# Mutations at the interface of a nanobody and an LpdD-like protein

An arginine on a helix of the target stands out at this site, its long, charged side chain lying beside a patch of isoleucine, valine and alanine. The target is an LpdD-like chaperone-like domain-containing protein from Bacillota, possibly a single domain of it, and the binder is a 126-residue nanobody.

Target sequence: MDERIKLTQGTGKTALNYEITPVGKDILILLTGGDAHIGCTAIGDDGRLSSYTPQSHKDDALAIPLAKKVSQNLHCVCTVVAGFHLDDITREEIAEVVANAEQGMTQVLEAIEKN

Starting nanobody: QVQLVESGGGLVQAGGSLRLSCAASGLEDFLLAMAWFRRAPGKEREFVAAIFSILGLTYYADSVKGRFTISRDHAKNTVSLQMNSLRPEDTAVYYCAAEVIEPGEPKPPYTSKIYWGQGTRVTVSA

Computed backbone of the complex, before any changes:
């Protein structure tokens, strides 16, 4: 895979955007949605994990599973930078983001395999 | 398979503190929220606190606000409940719960399932 891959999972304000950049055999992913920012950086190393979440951000729930899963499935280093925020998010919108993140992880893995 | 295991319960005097912990295994990236519920002798199970996976939003029952703090370590799939200024009426079996969105299409209405731990007993003596 020599090209950056861009994909979006979901629609509207709960949609998640993925930019997947190859770094040799390793993978760098930018995951954003809503009011995009840098909320968590997670590094997966064939399933091993290290992460940092800046003060006042809670994006580890998005970054960590993706970094771990991609690094395990591809036996590589995968770094995910995630930033998602919506003011006044409802319980249903939280469920949408969770569902989009689950489906998006599958789409990321499939996209990498096709390239 | 999902398993939730609580720990940290025990006997404490009124005004004291305890920290409960819940270790989750078998949970995947479908987690919507983790929560603590409690059941006092002769009563129905009642909500205590919850933390959502996205944005870390927290919610508390009025009876525990300002005294209890829920927190989550996503990397370790653990949730904790710091209980301060304990009162005899906090005596109960405390249950960890996890709400998980069922795998499938990301369309409303979402189907979810709740998994429960076995509970850890907290006794607060006068």
């Amino acid at each position: 895979m020599d090209e950056r891959i861009k994909l979006t999972q979901g629609t509207g304000k709960t949609a998640l955007n993925y930019e997947i950049t190859p770094v040799g055999k390793d993978i760098l992913i930018l995951l954003t949605g809503g009011d995009a920012h840098i909320g968590c950086t997670a590094i997966g190393d064939d399933g091993r994990l290290s992460s940092y979440t800046p003060q006042s951000h809670k994006d580890d729930a998005l970054a960590i599973p993706l970094a771990k899963k991609v690094s395990q499935n591809l036996h590589c280093v995968c770094t995910v930078v995630a930033g998602f925020h919506l003011d006044d998010i409802t319980r249903e919108e939280i469920a949408e983001v969770v569902a989009n993140a689950e489906q998006g992880m599958t789409q990321v893995l499939e996209a990498i395999e096709k390239n | 398979q999902v398993q939730l295991v609580e720990s940290g319960g025990g006997l404490v005097q009124a005004g004291g503190s305890l920290r409960l912990s819940c270790a989750a295994s078998g949970l995947e990236d479908f987690l919507l929220a983790m929560a603590w519920f409690r059941r006092a002798p002769g009563k129905e199970r009642e909500f205590v606190a919850a933390i959502f996976s996205i944005l870390g939003l927290t919610y508390y029952a009025d009876s525990v606000k300002g005294r209890f703090t829920i927190s989550r370590d996503h990397a370790k799939n653990t949730v904790s409940l710091q209980m301060n200024s304990l009162r005899p009426e906090d005596t109960a079996v405390y249950y960890c719960a996890a709400e998980v969105i069922e795998p499938g299409e990301p369309k409303p209405p979402y189907t979810s399932k709740i998994y429960w731990g076995q509970g850890t007993r907290v006794t607060v003596s006068a």

Numbering is sequential along each chain and follows no antibody scheme. All structures and binding outcomes are computed rather than measured, and are best read as plausible estimates.

In the starting design, that arginine, target R91, forms a salt bridge with binder E99. Among the binding loops, CDR1 places L32 against target I94 and A95, while CDR2 sets I54 among target L62, F84, I94, V97 and V98. CDR3 lays I101, P106 and Y110 along the helical surface from target A95 to Q103. Each candidate is made from the best design so far, called the parent, and compared with it.

## 1. L32->Y and P106->L

With L32->Y and P106->L in place, the target is predicted to be engaged better than by the starting design. Binder Y32 keeps the leucine's contacts with target I94 and A95 and adds a hydrogen bond to the backbone of target R91, although binder E99 loses its salt bridge. In CDR3, L106 rests on target Q103 as the proline does. This candidate cannot apportion the credit, and both mutations are carried forward.

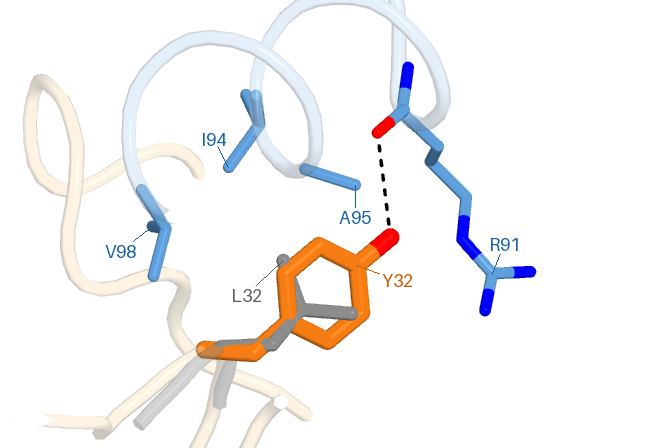
L32->Y, with the old side chain in gray, the new one in orange and target R91, I94, A95 and V98 in blue. Only one of the repeated predictions is pictured each time, with dashes for its possible hydrogen bonds; the description keeps to bonds found in a majority of the models.

## 2. D29->F and L55->G

The pair D29->F and L55->G is a large predicted loss for binding. In the parent, D29 of CDR1 only grazes target E102, and L55 of CDR2 lies against I89 in a target loop. The candidate has no reliable placement on the target. Glycine removes a nonpolar contact and phenylalanine replaces a charge with a bulky ring, so either could be responsible.

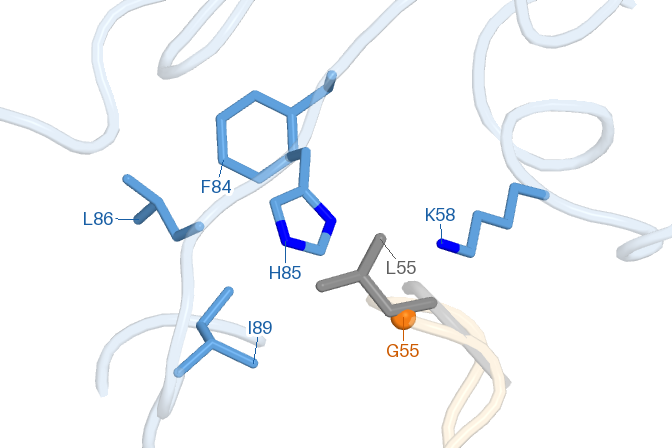
L55->G near target F84, H85, L86 and I89, with the candidate laid onto the parent's pose.

## 3. D29->F and I54->F

One would expect the variant with D29->F and I54->F to bind the target far more weakly than the parent. Binder D29 is peripheral, whereas I54 occupies the hydrophobic pocket formed by target L62, F84, I94, V97 and V98. The new complex is too uncertain for contacts to be assigned. A ring may fit that pocket poorly, but D29->F, shared with the previous candidate, is also suspect.

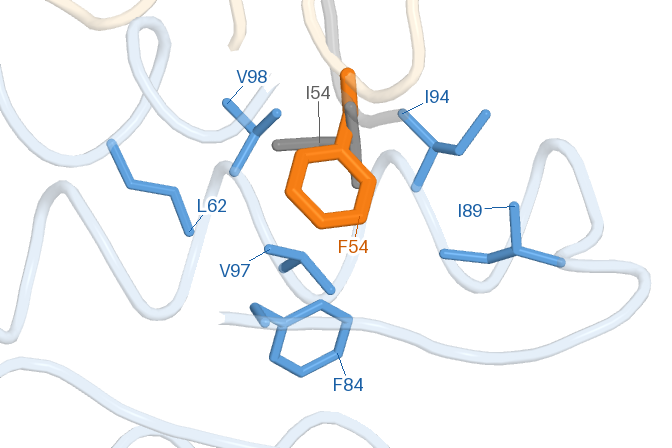
I54->F among target L62, F84, I89, I94, V97 and V98.

## 4. I54->F

With I54->F alone in place, modelled engagement of the target is far worse than the parent's. The isoleucine's pocket contacts give way to an uncertain binding mode, so this mutation is damaging even without D29->F. Both side chains are hydrophobic, which suggests that the pocket also selects for size and shape.

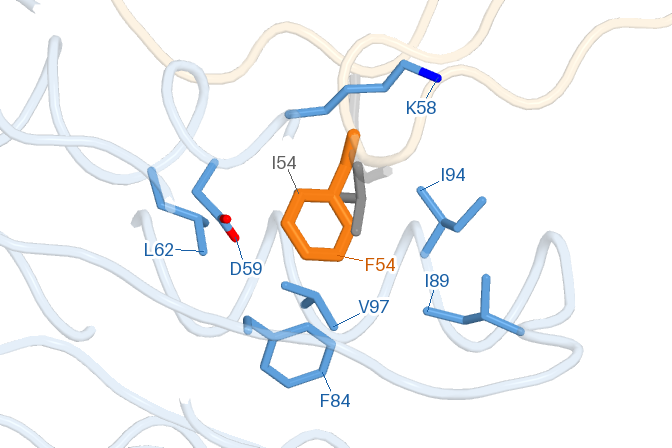
I54->F with target K58, L62, F84, I94 and V97 nearby.

## 5. V100->K

V100->K is computed to be a major loss for binding. Binder V100, in CDR3, has no consistent contact with the target, and the lysine variant cannot be positioned with confidence, so the contacts do not explain the result. The valine may help shape the loop that presents its neighbor I101 to target A95 and V98.

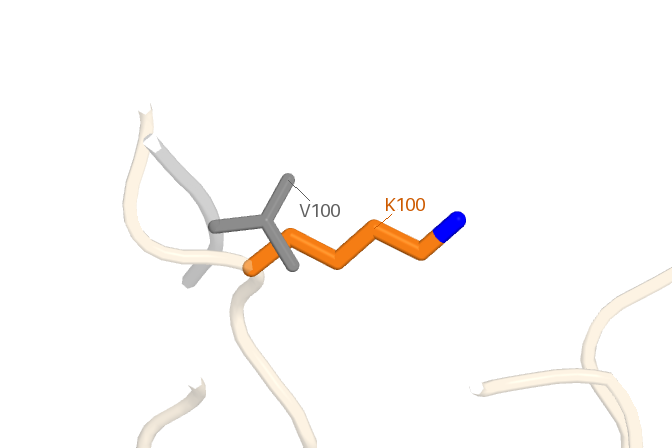
V100->K, with no target residue close enough to be drawn.

## 6. L55->I

The L55->I variant is expected to bind much more weakly than the parent. Leucine leans on target I89, while isoleucine leaves the complex without a well-defined arrangement. The two are isomers, so the likely cause is geometry: isoleucine branches next to the backbone, which may constrain CDR2 or redirect the side chain.

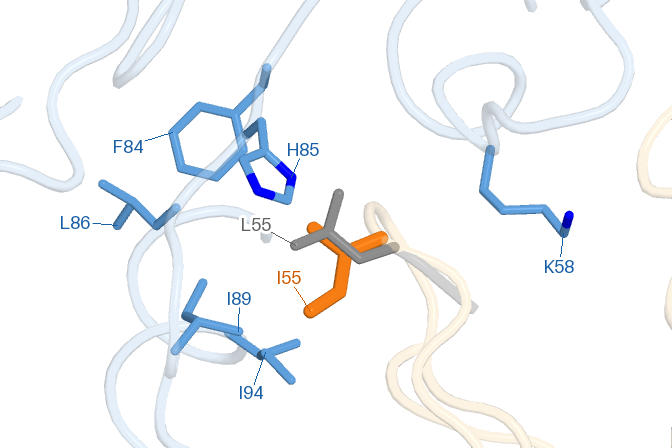
L55->I beside target F84, H85, L86 and I89.

## 7. E105->Q and Y110->N

With E105->Q and Y110->N in CDR3, the target is predicted to be engaged less well than by the parent. Binder position 105 only brushes target A99 with either side chain. Binder Y110 covers target A95, E96 and A99, but the smaller, polar asparagine makes no lasting contact, and binder L106 also comes away from target Q103. Loss of the ring is the likelier cause, though it is not tested alone.

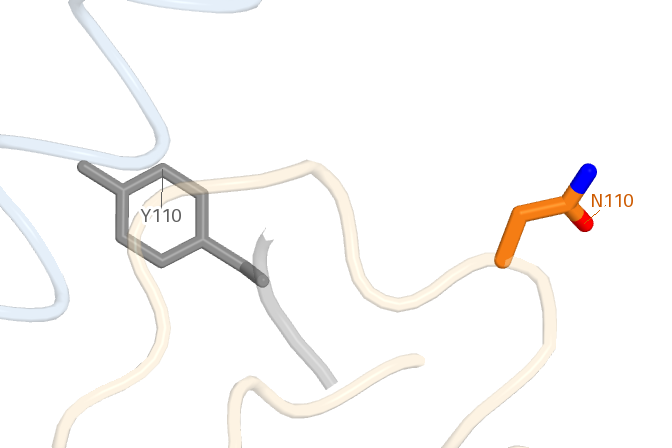
Y110->N, with the parent laid onto the candidate's pose and no target residue close enough to be drawn.

## 8. Y32->L

Y32->L is roughly binding-neutral in the prediction, and the parent keeps Y32. Leucine still touches target I94 and A95 but gives up the hydrogen bond to the R91 backbone. In possible compensation, binder E99 regains its salt bridge with R91 and binder L55 reaches target F84, although binder D29 moves close to the like charge of target E102. Because this candidate differs from the start only by P106->L, that mutation probably accounts for much of the first gain, for reasons the contacts do not reveal.

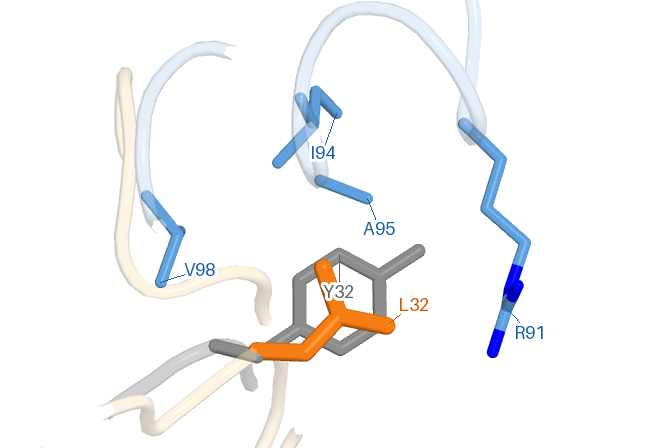
Y32->L beside target R91, I94, A95 and V98.

## 9. L31->I and Y110->F

One would expect the variant carrying L31->I and Y110->F to bind far more weakly than the parent. Binder L31 only skims target V98, while Y110 lies across target A95, E96 and A99. The candidate yields no trustworthy complex for comparison. Moving a methyl group and removing a hydroxyl look conservative, yet one or both evidently matter.

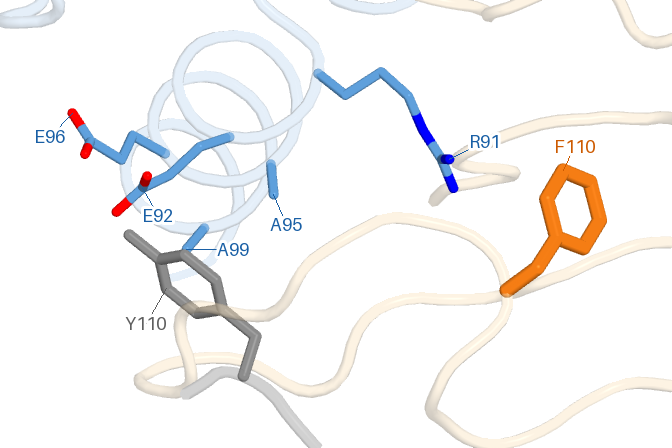
Y110->F near target A95, E96 and A99, with the candidate laid onto the parent's pose.

## 10. F30->G

With F30->G in place, the target is modelled as better engaged than by the parent. The phenylalanine in CDR1 rests against target E102, whereas glycine hydrogen-bonds to that glutamate through its backbone. Binder D29 also gains a salt bridge with target K69, and binder L55 meets target F84. Removing the ring probably lets the loop settle against this charged part of the site, where polar partners suit better. G30 is carried forward.

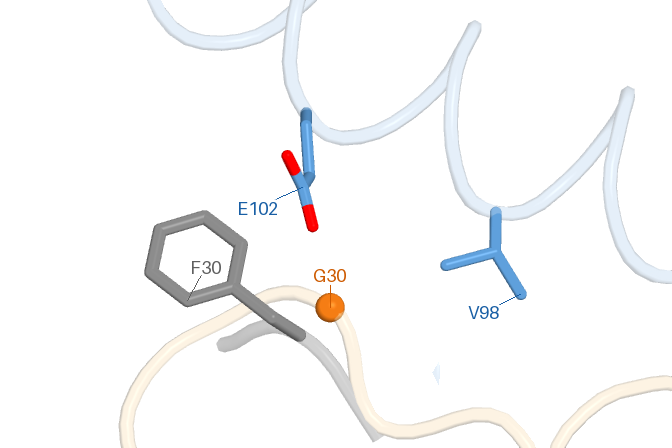
F30->G beside target V98 and E102.

## 11. Y32->L

In the parent containing G30, Y32->L is a predicted loss for binding. As in candidate 8, contact with target I94 and A95 persists, the hydrogen bond to the R91 backbone disappears, and binder E99 recovers its salt bridge. This time binder H74, in the framework, also loses contact with target P65. The contact between binder L55 and target F84 is already present, so it may no longer be available as compensation.

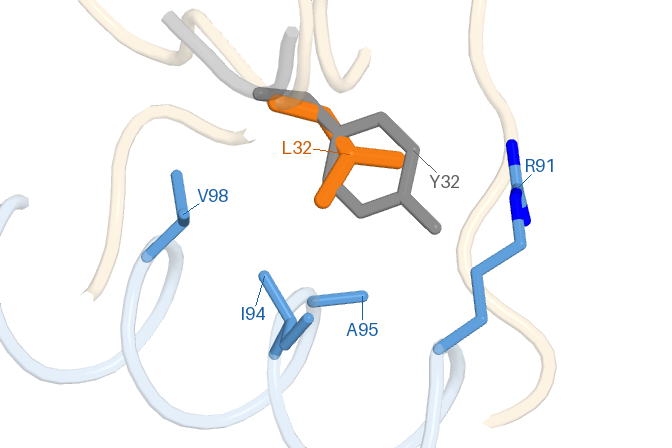
Y32->L with target R91, I94, A95 and V98 nearby.

## 12. Y32->A and E105->R

The variant with Y32->A and E105->R is expected to bind more weakly than the parent. Alanine loses the tyrosine's hydrogen bond and its contacts with target I94 and A95, and only grazes target V98. Binder R105 loses the glutamate's faint contact with target A99, while binder E99 again pairs with target R91. The larger contact change points to position 32, though the charge reversal may contribute.

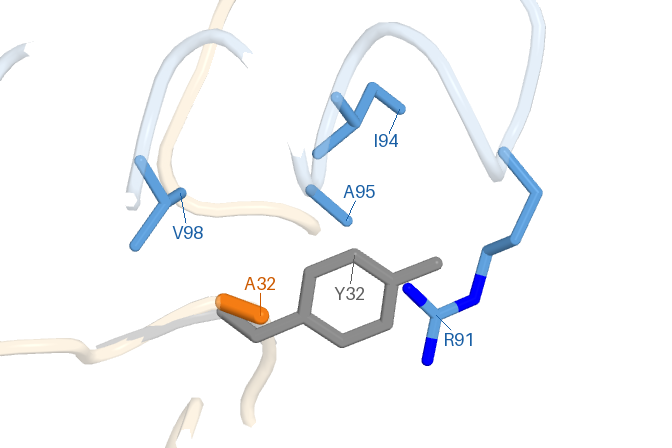
Y32->A beside target R91, I94, A95 and V98.

## 13. I101->F and L106->Q

With I101->F and L106->Q in place, predicted engagement is far worse than the parent's. In the parent, I101 sits on target A95 and V98 and L106 on target Q103, but the candidate has no dependable placement. A ring may be too bulky against the helix, or glutamine may sacrifice useful nonpolar surface, and the two effects cannot be separated.

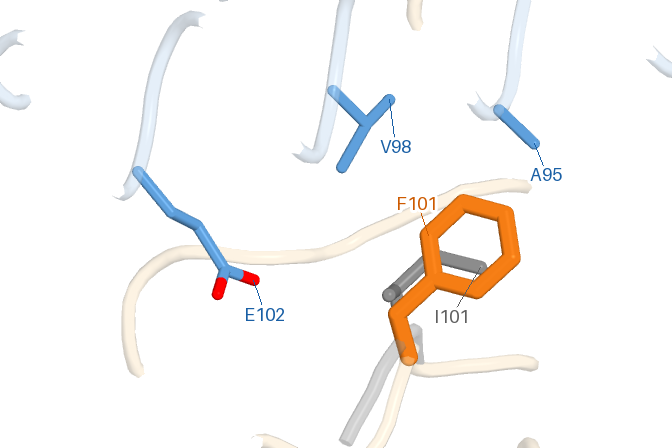
I101->F near target A95, V98 and E102, with the candidate laid onto the parent's pose.

## 14. I54->F

In the parent containing G30, I54->F is a large computed loss for binding. Here the contacts can be read: phenylalanine touches target L62 and V97 but loses the isoleucine's contacts with target F84, I94 and V98. The larger side chain thus engages less of the pocket, supporting the inference that a rigid, flat ring has an unsuitable shape.

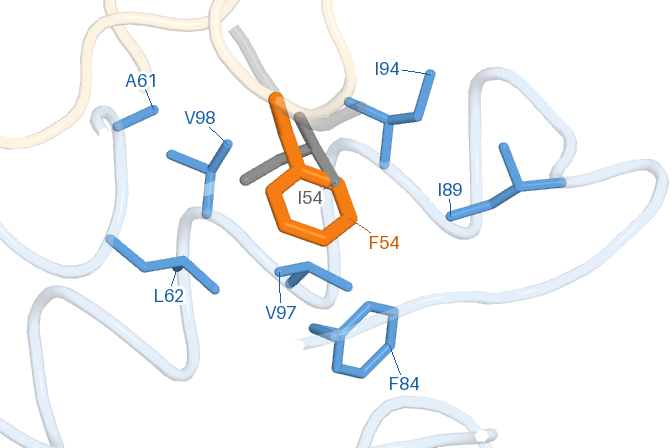
I54->F among target L62, F84, I94, V97 and V98.

## 15. L31->V

One would expect the L31->V variant to bind far more weakly than the parent. Binder L31 has only marginal contact with target V98, too little to explain why the complex becomes uncertain. Valine and isoleucine both branch next to the backbone and may disturb the fold of CDR1. L31->I could therefore account for candidate 9, leaving the effect of Y110->F unknown.

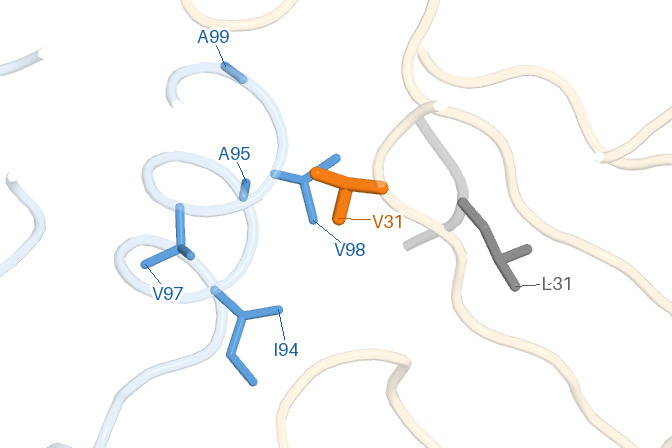
L31->V near target I94, A95, V97 and V98, with the candidate laid onto the parent's pose.

## 16. L55->E

With L55->E in place, the target is predicted to be engaged better than by the parent. Leucine makes nonpolar contacts with target F84 and I89. Glutamate keeps I89, exchanges F84 for target H85, and hydrogen-bonds to both H85 and the backbone of target L86. Elsewhere, binder L57 gains contact with target I94, and binder H74 leaves target P65.

Like leucine, and unlike isoleucine, glutamate is unbranched next to the backbone. It plausibly preserves the loop's geometry while bringing a carboxylate to polar groups that leucine cannot bond with. E55 is carried forward.

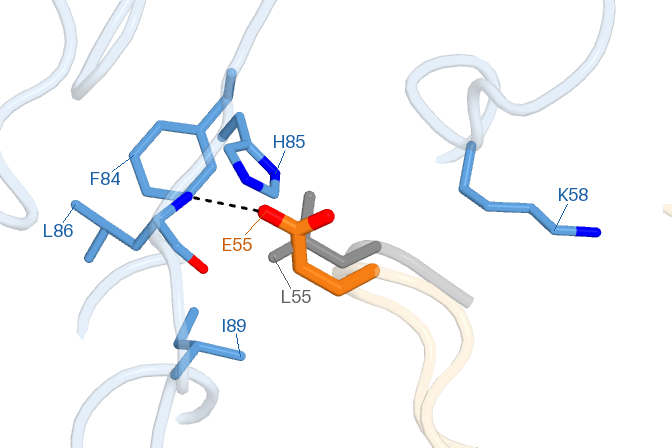
L55->E beside target K58, F84, H85, L86 and I89.

## 17. Y32->L

In the parent containing G30 and E55, Y32->L is a large predicted loss for binding. Tyrosine bonds to the backbone of target R91 and rests on I94 and A95, while the leucine variant has no convincing binding mode. The same reversion has gone from neutral to harmful to severely harmful, suggesting that the interface increasingly depends on Y32.

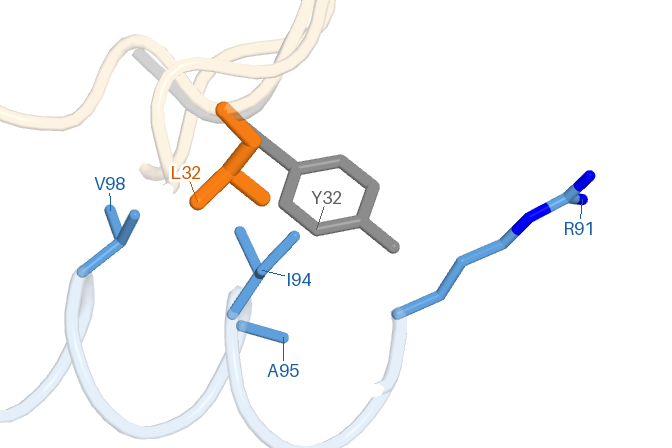
Y32->L near target R91, I94, A95 and V98, with the candidate laid onto the parent's pose.

## Final design and target preferences

The best design is candidate 16, which carries F30->G, L32->Y, L55->E and P106->L. It is predicted to bind far better than the start, with moderate confidence in the modelled interface.

Final nanobody: QVQLVESGGGLVQAGGSLRLSCAASGLEDGLYAMAWFRRAPGKEREFVAAIFSIEGLTYYADSVKGRFTISRDHAKNTVSLQMNSLRPEDTAVYYCAAEVIEPGELKPPYTSKIYWGQGTRVTVSA

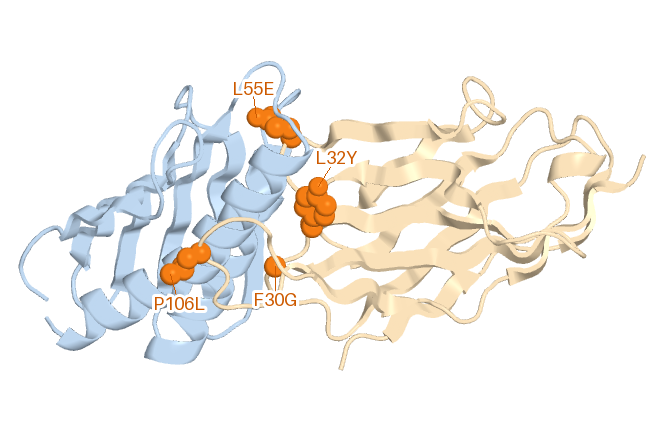
The final complex, with the target in pale blue, the binder in pale orange and the side chains that differ from the start as orange spheres.

The predictions favor a binder that covers the nonpolar surface around target I94, A95 and V98 with closely fitted side chains. Binder I54 fills the pocket, supported by F52, L57 and I101, while Y59 lies against target R91. Y110 and L106 extend the coverage along the helix to target Q103, and a ring and a leucine appear preferable there, although neither position is mutated alone.

Around this core, the predictions favor specific polar partners. Tyrosine at binder position 32 combines packing with a bond to the target backbone, and glutamate at 55 bonds to target H85 and L86. Glycine at 30 seems to let binder D29 pair with target K69, a salt bridge that persists in the final complex.

They disfavor phenylalanine at binder position 54, isoleucine at 55, valine at 31 and lysine at 100, as well as leucine at 32 once G30 is present. The salt bridge from binder E99 to target R91 appears dispensable, whereas binder L31 and V100 are best retained despite having little contact with the target.